The binder covers a surface of a DUF1735 domain-containing protein from Alistipes where several loops meet a set of strands. The strands present leucine, isoleucine and tyrosine side chains, while the loops mix methionine and proline with polar residues such as asparagine and threonine.

Target sequence: MKKLLFLLLAAAAVTACDNDEERNGKQSAVYDGMLIVTNKTQIPNIETISKNVRYELTESNDGTITLTMPGIKFVSNMPALTIVIPKLEFVNETGGVVSELKSTVTPIVPYIGSTPYPDYRITDFYGEMPPETLSIRFNCSADITLPNGGKLILDHDTKYTGTLVK

The starting design is a helical minibinder of 69 residues: NKMNLAEIKQRVLELTVDIQRSQARIVISTDYLPFGTGEEQREYLSLIALFEAMIAETEAEIERVLAQL

In silico complex, binder last:
């Protein structure tokens, strides 16, 4: 049995869909929630909050789990990034209600449209899935080479909490 | 009124960090340009101009601080 399908059944998220959507081999969950970005390049740290942000978890027939996070901006004056975290693993330690999501791929390079944008790197990904909730965090940093050849890091911590769209 | 050498060194260091922060924003905003539409590109260029002006003001302040030697 697919892990995402089991978690969705435990959350009662598929009861209204009745019968056939799960059997078509596509298993996905959409969450709607809040994104908080903490810019750590400045003192004091600056937080930016975005509401009504939607992310998607998708499980393939082979058990591969992918999180897709479109429309991410760390500051208002930048292109929107799409972050795709592939090959997520559910870790169900001790058989608890909460499932952990851990990435087997790091660092991740985000996209602008279909173009990789390697100036930013995603690291330290961690997620949890209590019933009906997705909670994730990660770092996004850009290593900038200054005109004199020196280095500076534009550093951001990101947190997201969303509720399953039923 | 007159800063001692240690105070001058510290102030110049602080101003240099401010320049570096502005330079980093110019670099990444320049890298954004090919991804923007016309309105977005104008926003990115406006930010670059703002940070260039901030650098020029900060460089002038460094000169004023160093003139105390």
């Amino acid at each position: 049995m697919k892990k995402l399908l089991f978690l969705l059944l435990a959350a009662a998220a598929v009861t209204a869909c009745d019968n056939d959507e799960e059997r078509n081999g596509k298993q996905s969950a959409v969450y709607d929630g809040m994104l908080i970005v903490t810019n750590k390049t400045q003192i004091p740290n600056i937080e930016t909050i975005s509401k009504n942000v939607r992310y998607e978890l998708t499980e393939s027939n082979d058990g591969t789990i992918t999180l897709t996070m479109p429309g991410i901006k760390f500051v208002s004056n930048m292109p929107a990034l799409t972050i795709v975290i592939p090959k997520l693993e559910f870790v169900n330690e001790t058989g608890g209600v909460v499932s952990e999501l851990k990435s087997t791929v790091t660092p991740i390079v985000p996209y602008i449209g279909s173009t990789p944008y390697p100036d930013y790197r995603i690291t330290d990904f961690y997620g949890e899935m209590p019933p009906e909730t997705l909670s994730i965090r990660f770092n996004c940093s850009a290593d900038i080479t200054l005109p004199n050849g020196g280095k500076l890091i534009l550093d951001h911590d990101t947190k997201y909490t969303g509720t399953l769209v039923k | 009124n007159k800063m001692n050498l240690a105070e001058i060194k510290q102030r110049v260091l602080e101003l240099t960090v401010d320049i570096q922060r502005s330079q980093a924003r110019i670099v990444i905003s320049t890298d954004y340009l090919p991804f923007g539409t016309g309105e977005e590109q104008r926003e990115y260029l406006s930010l670059i101009a703002l940070f260039e002006a901030m650098i020029a003001e900060t460089e002038a302040e460094i000169e004023r601080v160093l003139a105390q030697l």

Every structure and outcome here is computed, with nothing measured in a laboratory. Each mutant is made from the best design so far, called the template, and compared with it.

At the start, binder helix 1 lies against target Ile144, Leu146, Pro147 and Leu154, and its Tyr32 and Phe35 reach target Pro79 and Tyr117. Helix 2 meets the target loop from Asn77 to Pro79.

## Mutant 1: Y32F+F35N

Y32F+F35N is predicted to diminish binding greatly. In the template, binder Tyr32 rests against target Met78, Pro79 and Tyr117 and hydrogen-bonds to Tyr120, while binder Phe35 covers target Pro79, Ile112, Thr115 and Tyr117. The mutant lacks one hydroxyl and one ring and cannot be placed reliably. Either loss could be responsible.

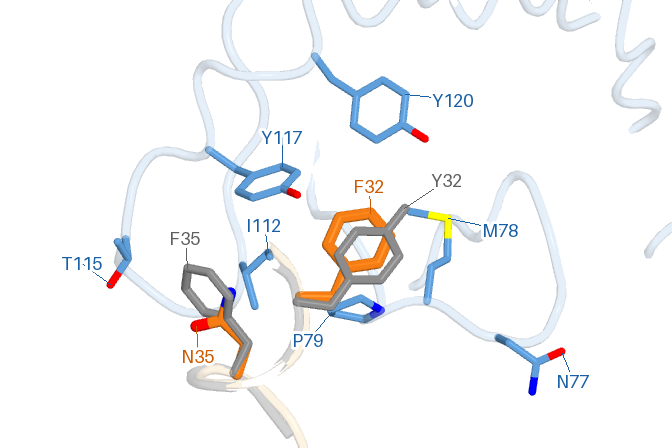
Y32F+F35N laid onto the template's pose, with old side chains gray, new ones orange, and target residues including Pro79, Tyr117 and Tyr120 blue. These views use one predicted model apiece and draw its polar contacts as dashes; a bond that most other predictions lack is treated as absent in the text.

## Mutant 2: Y32V

With Y32V, predicted affinity falls sharply, and no dependable binding mode emerges. Valine is probably too short to span target Met78, Pro79 and Tyr117 as tyrosine does in this pose, and it cannot hydrogen-bond to target Tyr120.

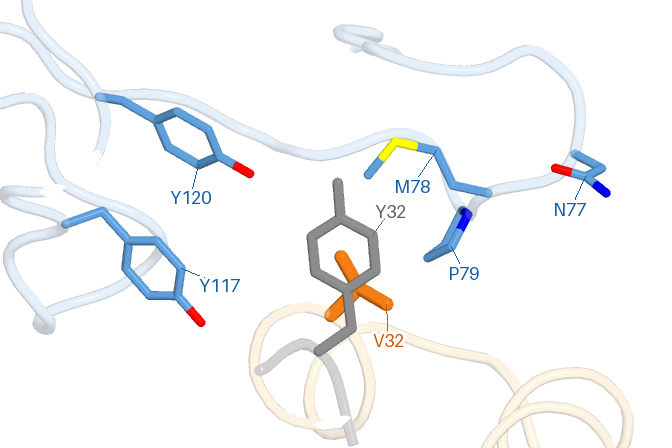
Y32V beside target Met78, Pro79, Tyr117 and Tyr120.

## Mutant 3: F35S

F35S causes a large fall in predicted affinity and leaves the binder's placement uncertain. Small, polar serine presumably cannot replace the ring's cover over target Pro79, Ile112 and Tyr117. The starting design remains the template.

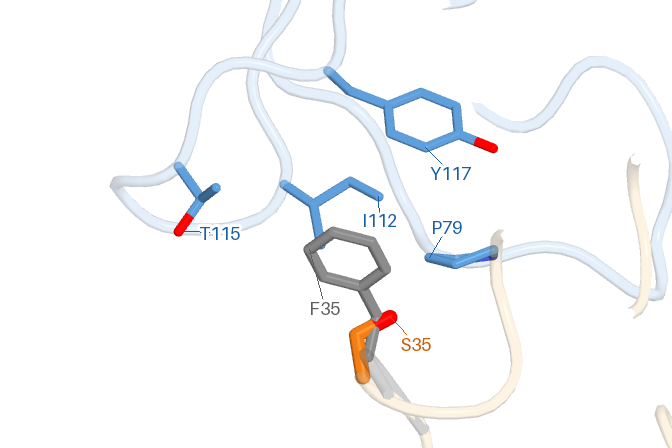
F35S laid onto the template's pose, near target Pro79, Ile112, Thr115 and Tyr117.

## Mutant 4: R25Y+F51N

R25Y+F51N is predicted to boost binding greatly. On binder helix 1, Arg25 touches only target Leu154, whereas tyrosine also reaches target Val75, Asn77 and Met78. On helix 2, Phe51 has no steady partner, but asparagine hydrogen-bonds to both the backbone and side chain of target Asn77. A ring suits the largely nonpolar patch and an amide suits the polar loop, although their contributions cannot be separated.

The binder also shifts. Its Leu13 and Glu14 meet target Ile43, its Val17 meets target Thr41, and its Ile28 leaves target Tyr120 and Leu154. This mutant becomes the template.

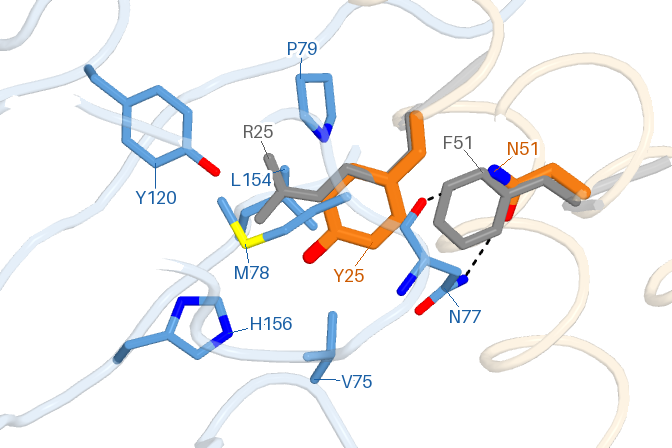
R25Y+F51N, with the old binder laid onto the new pose, near target Val75, Asn77, Met78 and Leu154.

## Mutant 5: Y25I+E43H

For Y25I+E43H, predicted affinity falls steeply. Binder Ile25 retains target Asn77 and Met78 but loses Val75 and Leu154. Binder Glu43 forms a salt bridge with target Lys73, which histidine only grazes, and helix 1 loses its contacts with target Thr41 and Ile43. The cost may come from the lost charge pair, the beta-branched isoleucine, or both.

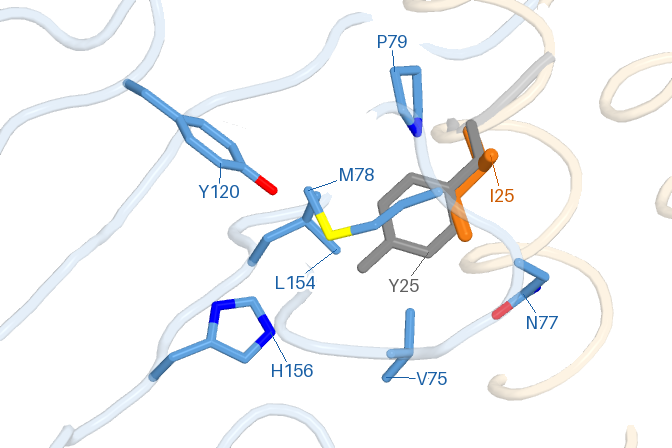
Y25I among target Val75, Asn77, Met78 and Leu154.

## Mutant 6: F35L

F35L leaves predicted affinity about the same. In the shifted pose, binder Phe35 contacts only target Thr115, and leucine does likewise, so a ring appears unnecessary here. Binder Tyr32 loses its packing against target Pro116 without evident cost.

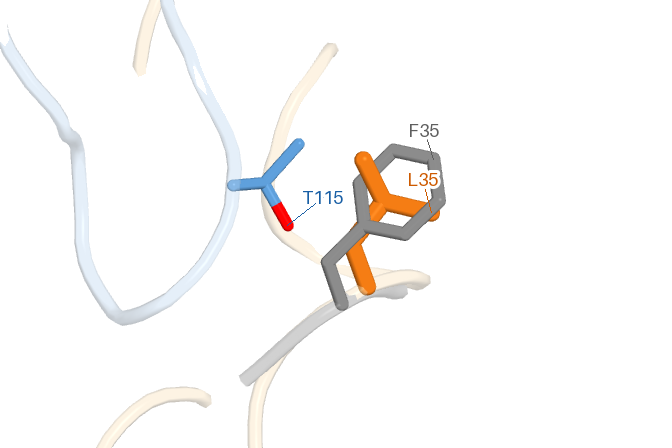
F35L next to target Thr115.

## Mutant 7: Q20D+A24E

Q20D+A24E is predicted to diminish binding severely. In the template, binder Gln20 lies on target Leu146 and Leu152, and binder Ala24 on target Ile144 and Leu154. The mutant has no trustworthy pose. A likely reason is the cost of stripping water from carboxylates against this hydrophobic surface, though neither change is tested alone.

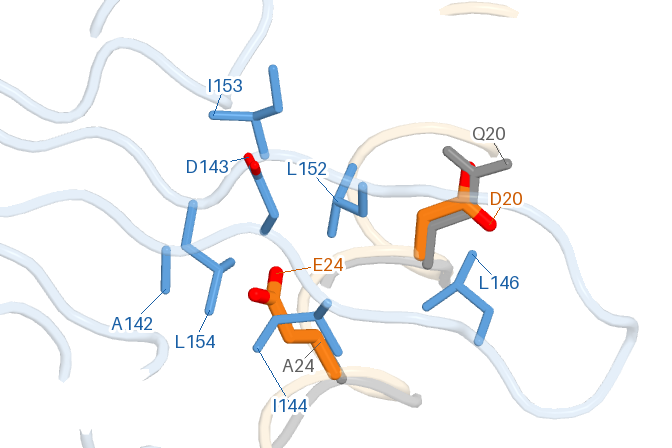
Q20D+A24E laid onto the template's pose, facing target Ile144, Leu146, Leu152 and Leu154.

## Mutant 8: D18A+L47A

With D18A+L47A, predicted affinity falls. Binder Asp18 has only a glancing contact with target Gln42 to lose. Binder Leu47, however, covers target Asn77, Met78 and Pro79, and alanine keeps only Pro79. Reduced cover of this loop is a plausible cause, but contacts also move elsewhere: binder Tyr25 gains a hydrogen bond to target His156, while binder Gln20 leaves target Leu152.

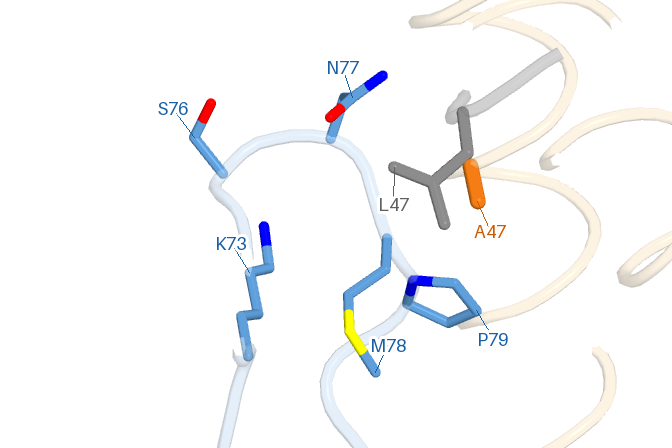
L47A beside target Asn77, Met78 and Pro79.

## Mutant 9: Q23E+S29Y

Q23E+S29Y is predicted to diminish binding. Binder Gln23 rests on target Pro147, which glutamate merely brushes. Binder Ser29 scarcely reaches target Pro79, whereas tyrosine presses against it and hydrogen-bonds to the backbone of target Asn77 and Met78. Binder Leu47 loses those same two residues, suggesting that the new ring displaces useful packing. The added charge at position 23 may also contribute.

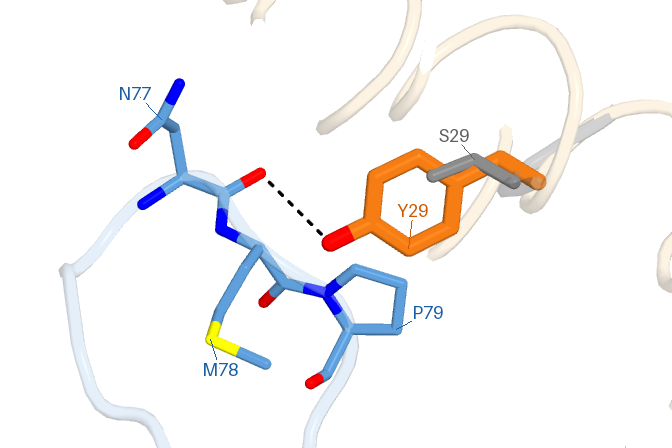
S29Y with target Asn77, Met78 and Pro79.

## Mutant 10: Y32W

Y32W brings a fall in predicted affinity. In the template, binder Tyr32 contacts target Ile112, Thr115, Pro116 and Tyr117 and hydrogen-bonds to the Pro116 backbone. Tryptophan instead lies against target Val75, Met78, Pro79 and Tyr117, with a hydrogen bond to the last. The pose shifts, and helix 1 gives up packing on target Thr41 and Ile43 while gaining hydrogen bonds nearby. The larger ring seems to fit only at the expense of the wider interface.

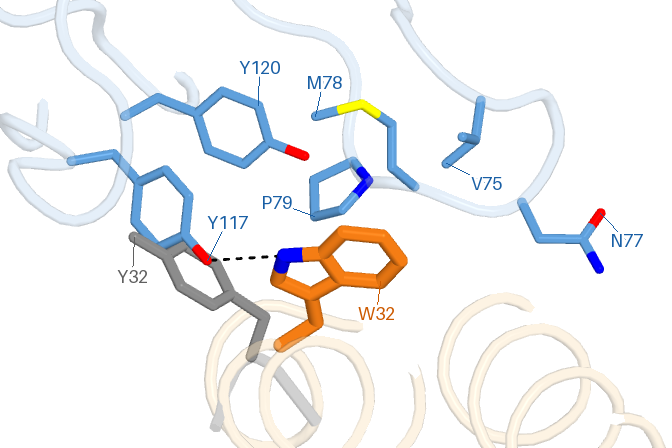
Y32W, with the old binder laid onto the new pose, near target Val75, Met78, Pro79 and Tyr117.

## Mutant 11: M54A

After M54A, predicted affinity is essentially unchanged. Met54 on binder helix 2 touches target Asn77, and alanine makes no lasting contact. The methionine may be dispensable because binder Tyr25, Leu47 and Asn51 already engage that residue.

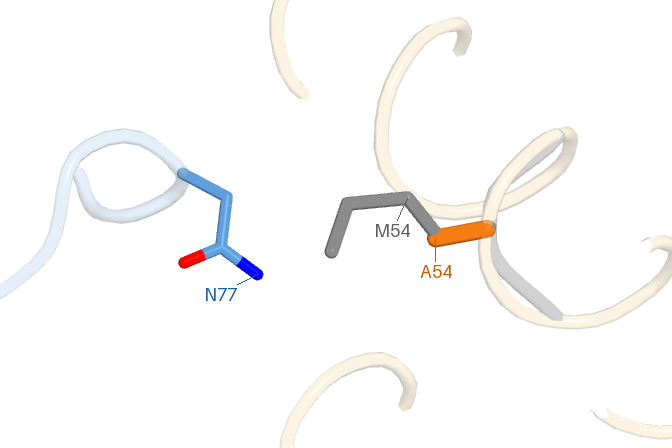
M54A near target Asn77.

## Mutant 12: Q23Y+A24W

Q23Y+A24W has little effect on predicted binding. Binder Tyr23 keeps target Pro147 and adds Leu146. Binder Trp24 keeps target Ile144, exchanges Leu154 for Tyr117, Leu146 and Leu152, and hydrogen-bonds to Tyr117. Meanwhile, helix 1 loses target Thr41 and Ile43, so gains and losses may cancel.

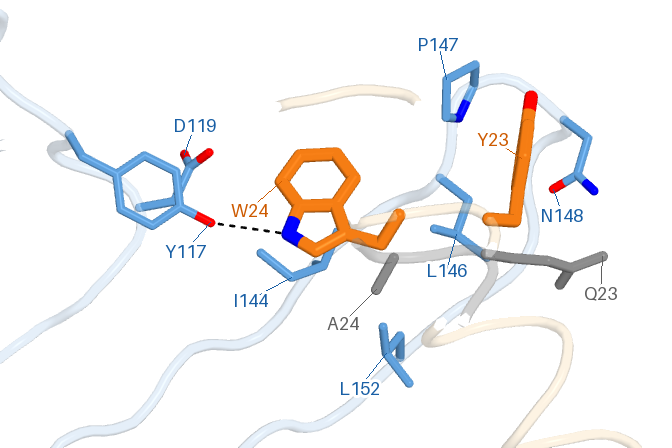
Q23Y+A24W among target Tyr117, Ile144, Leu146, Pro147 and Leu152.

## Mutant 13: Q20W

With Q20W, predicted affinity holds steady. Tryptophan lies on target Leu146 and Leu152 just as glutamine does, while binder Arg21 loses target Leu152. Glutamine apparently covers these leucines well enough.

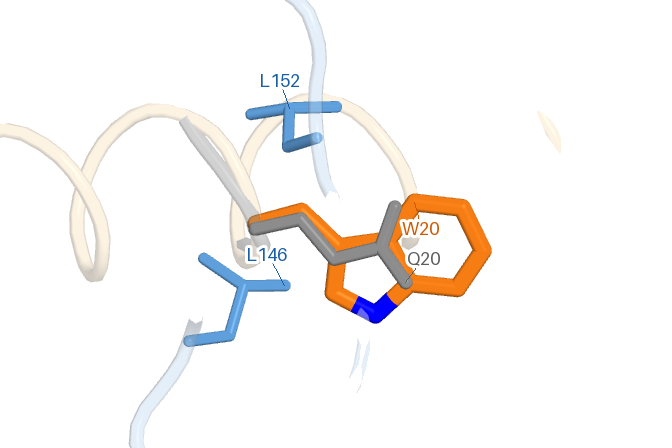
Q20W beside target Leu146 and Leu152.

## Mutant 14: Y25L

Y25L makes no appreciable difference to predicted affinity. Leucine keeps target Asn77 and Met78 and loses Val75 and Leu154, while binder Asp18 gains a hydrogen bond to target Gln42. Isoleucine has the same partners in mutant 5, so that fall more likely reflects E43H or isoleucine's shape than the missing ring.

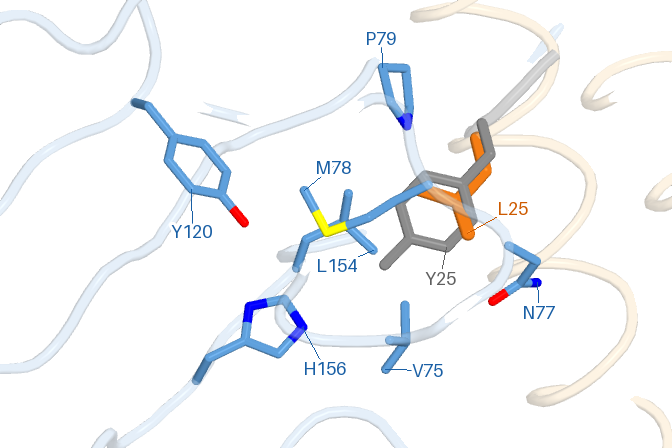
Y25L among target Val75, Asn77, Met78 and Leu154.

## Mutant 15: S29W

S29W is predicted to diminish binding drastically, and the mutant finds no reliable pose. Binder Ser29 only skims target Pro79, but a light contact need not mean spare room. Tryptophan probably crowds the loop, as tyrosine may in mutant 9.

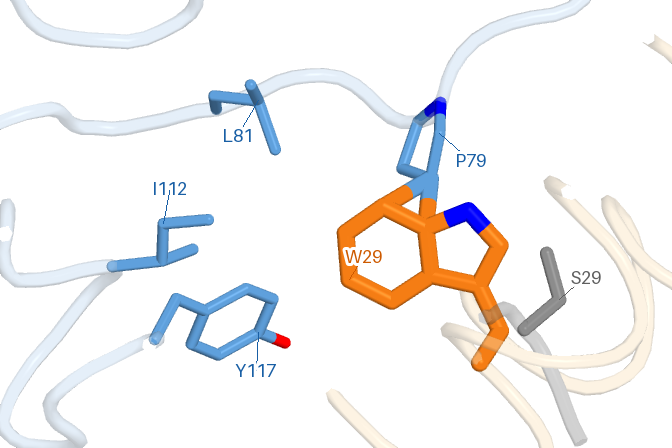
S29W near target Pro79, Leu81, Ile112 and Tyr117.

## Mutant 16: L47Q

For L47Q, predicted affinity falls. Glutamine retains target Met78 and Pro79 but loses leucine's contact with Asn77. This single change supports the reading of mutant 8, that the loop prefers a substantial nonpolar side chain at binder position 47.

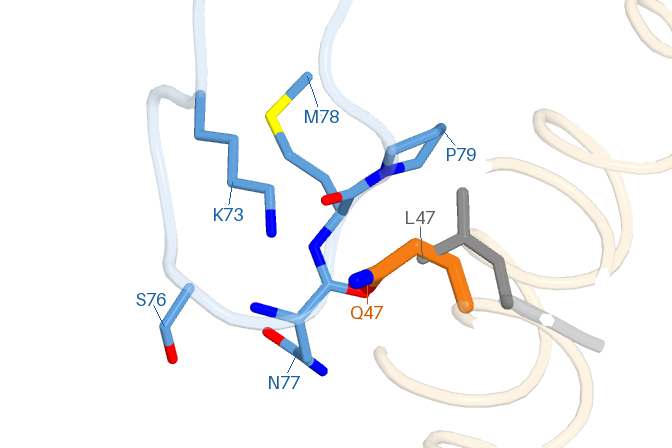
L47Q beside target Asn77, Met78 and Pro79.

## Mutant 17: Y32V

On the current template, Y32V is predicted to boost binding. Valine keeps target Ile112 and Tyr117, giving up Thr115, Pro116 and the backbone hydrogen bond. Binder Ile28 now reaches target Tyr120, and binder Asp31 both packs against and hydrogen-bonds to target Tyr117. The smaller side chain may let its neighbours settle closer.

The same change sharply lowers predicted affinity in mutant 2. The likely difference is that binder Tyr25 and Asn51 now hold the target loop around Met78, relieving position 32 of that role. This mutant becomes the template.

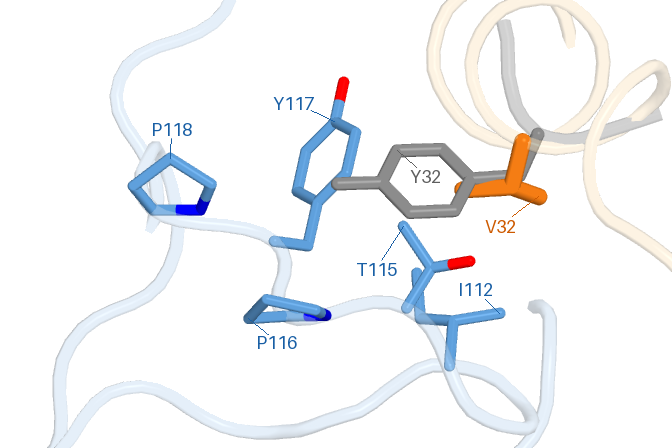
Y32V with target Ile112, Thr115, Pro116 and Tyr117.

## Mutant 18: R21F

R21F leaves predicted binding much as it is. Binder Arg21 lies along target Thr41, Gln42 and Leu152, and phenylalanine adds Asn39 and Leu154. Binder Tyr25 loses target Leu154 in turn, so the ring may mostly redistribute packing.

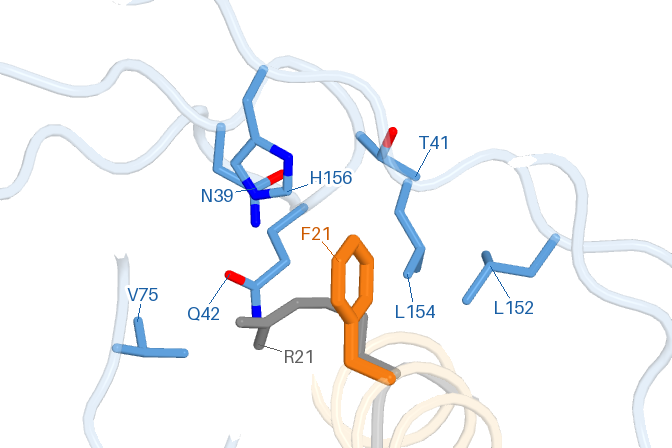
R21F among target Asn39, Thr41, Gln42, Leu152 and Leu154.

## Mutant 19: R21N

With R21N, predicted affinity hardly moves. Asparagine keeps only target Thr41, which binder Val17 loses, and binder Asp18 gains a hydrogen bond to target Gln42. Neither length nor positive charge appears essential at position 21.

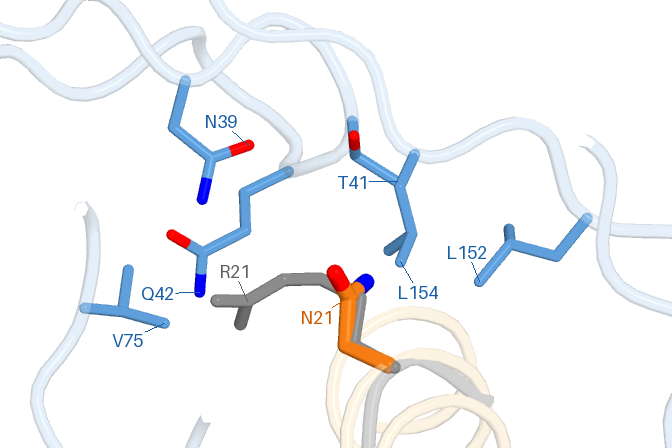
R21N near target Thr41, Gln42 and Leu152.

## The final design

The best design is mutant 17, which carries R25Y+Y32V+F51N. Its interface is modelled with confidence, and its predicted affinity is far above that of the start.

Final sequence: NKMNLAEIKQRVLELTVDIQRSQAYIVISTDVLPFGTGEEQREYLSLIALNEAMIAETEAEIERVLAQL

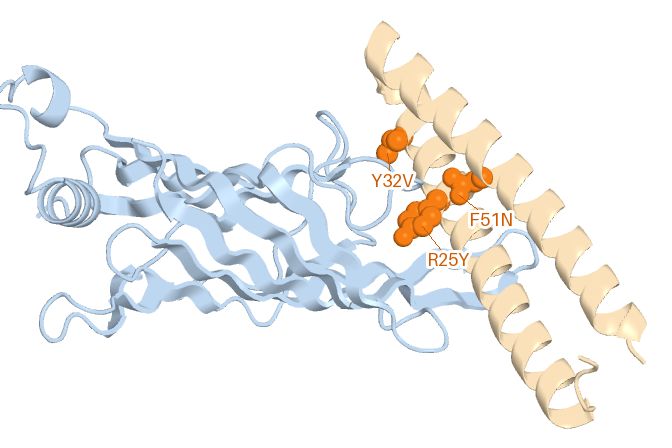
The final complex, with the target pale blue, the binder pale orange and the side chains that differ from the start as orange spheres.

The predictions favor a binder that holds the target's Asn77 to Pro79 loop with both helices. This calls for tyrosine or leucine at binder position 25, leucine at 47 and a small residue such as serine at 29. Binder Asn51 supplies hydrogen bonds, though its benefit is seen only together with Tyr25. With that pair present, compact valine is preferred at 32, and binder Ile28 and Asp31 join it around target Tyr117. Without the pair, the predictions favor keeping the aromatic residues at 32 and 35.

Facing target Ile144, Leu146 and Leu152, binder positions 20 and 24 accept uncharged side chains of quite different sizes. Positions 21 and 54 also appear tolerant. The predictions argue against bulk at 29, tryptophan at 32 and a short or polar residue at 47. On the evidence of paired changes only, they also discourage acidic residues at 20, 23 and 24, and the loss of binder Glu43 opposite target Lys73.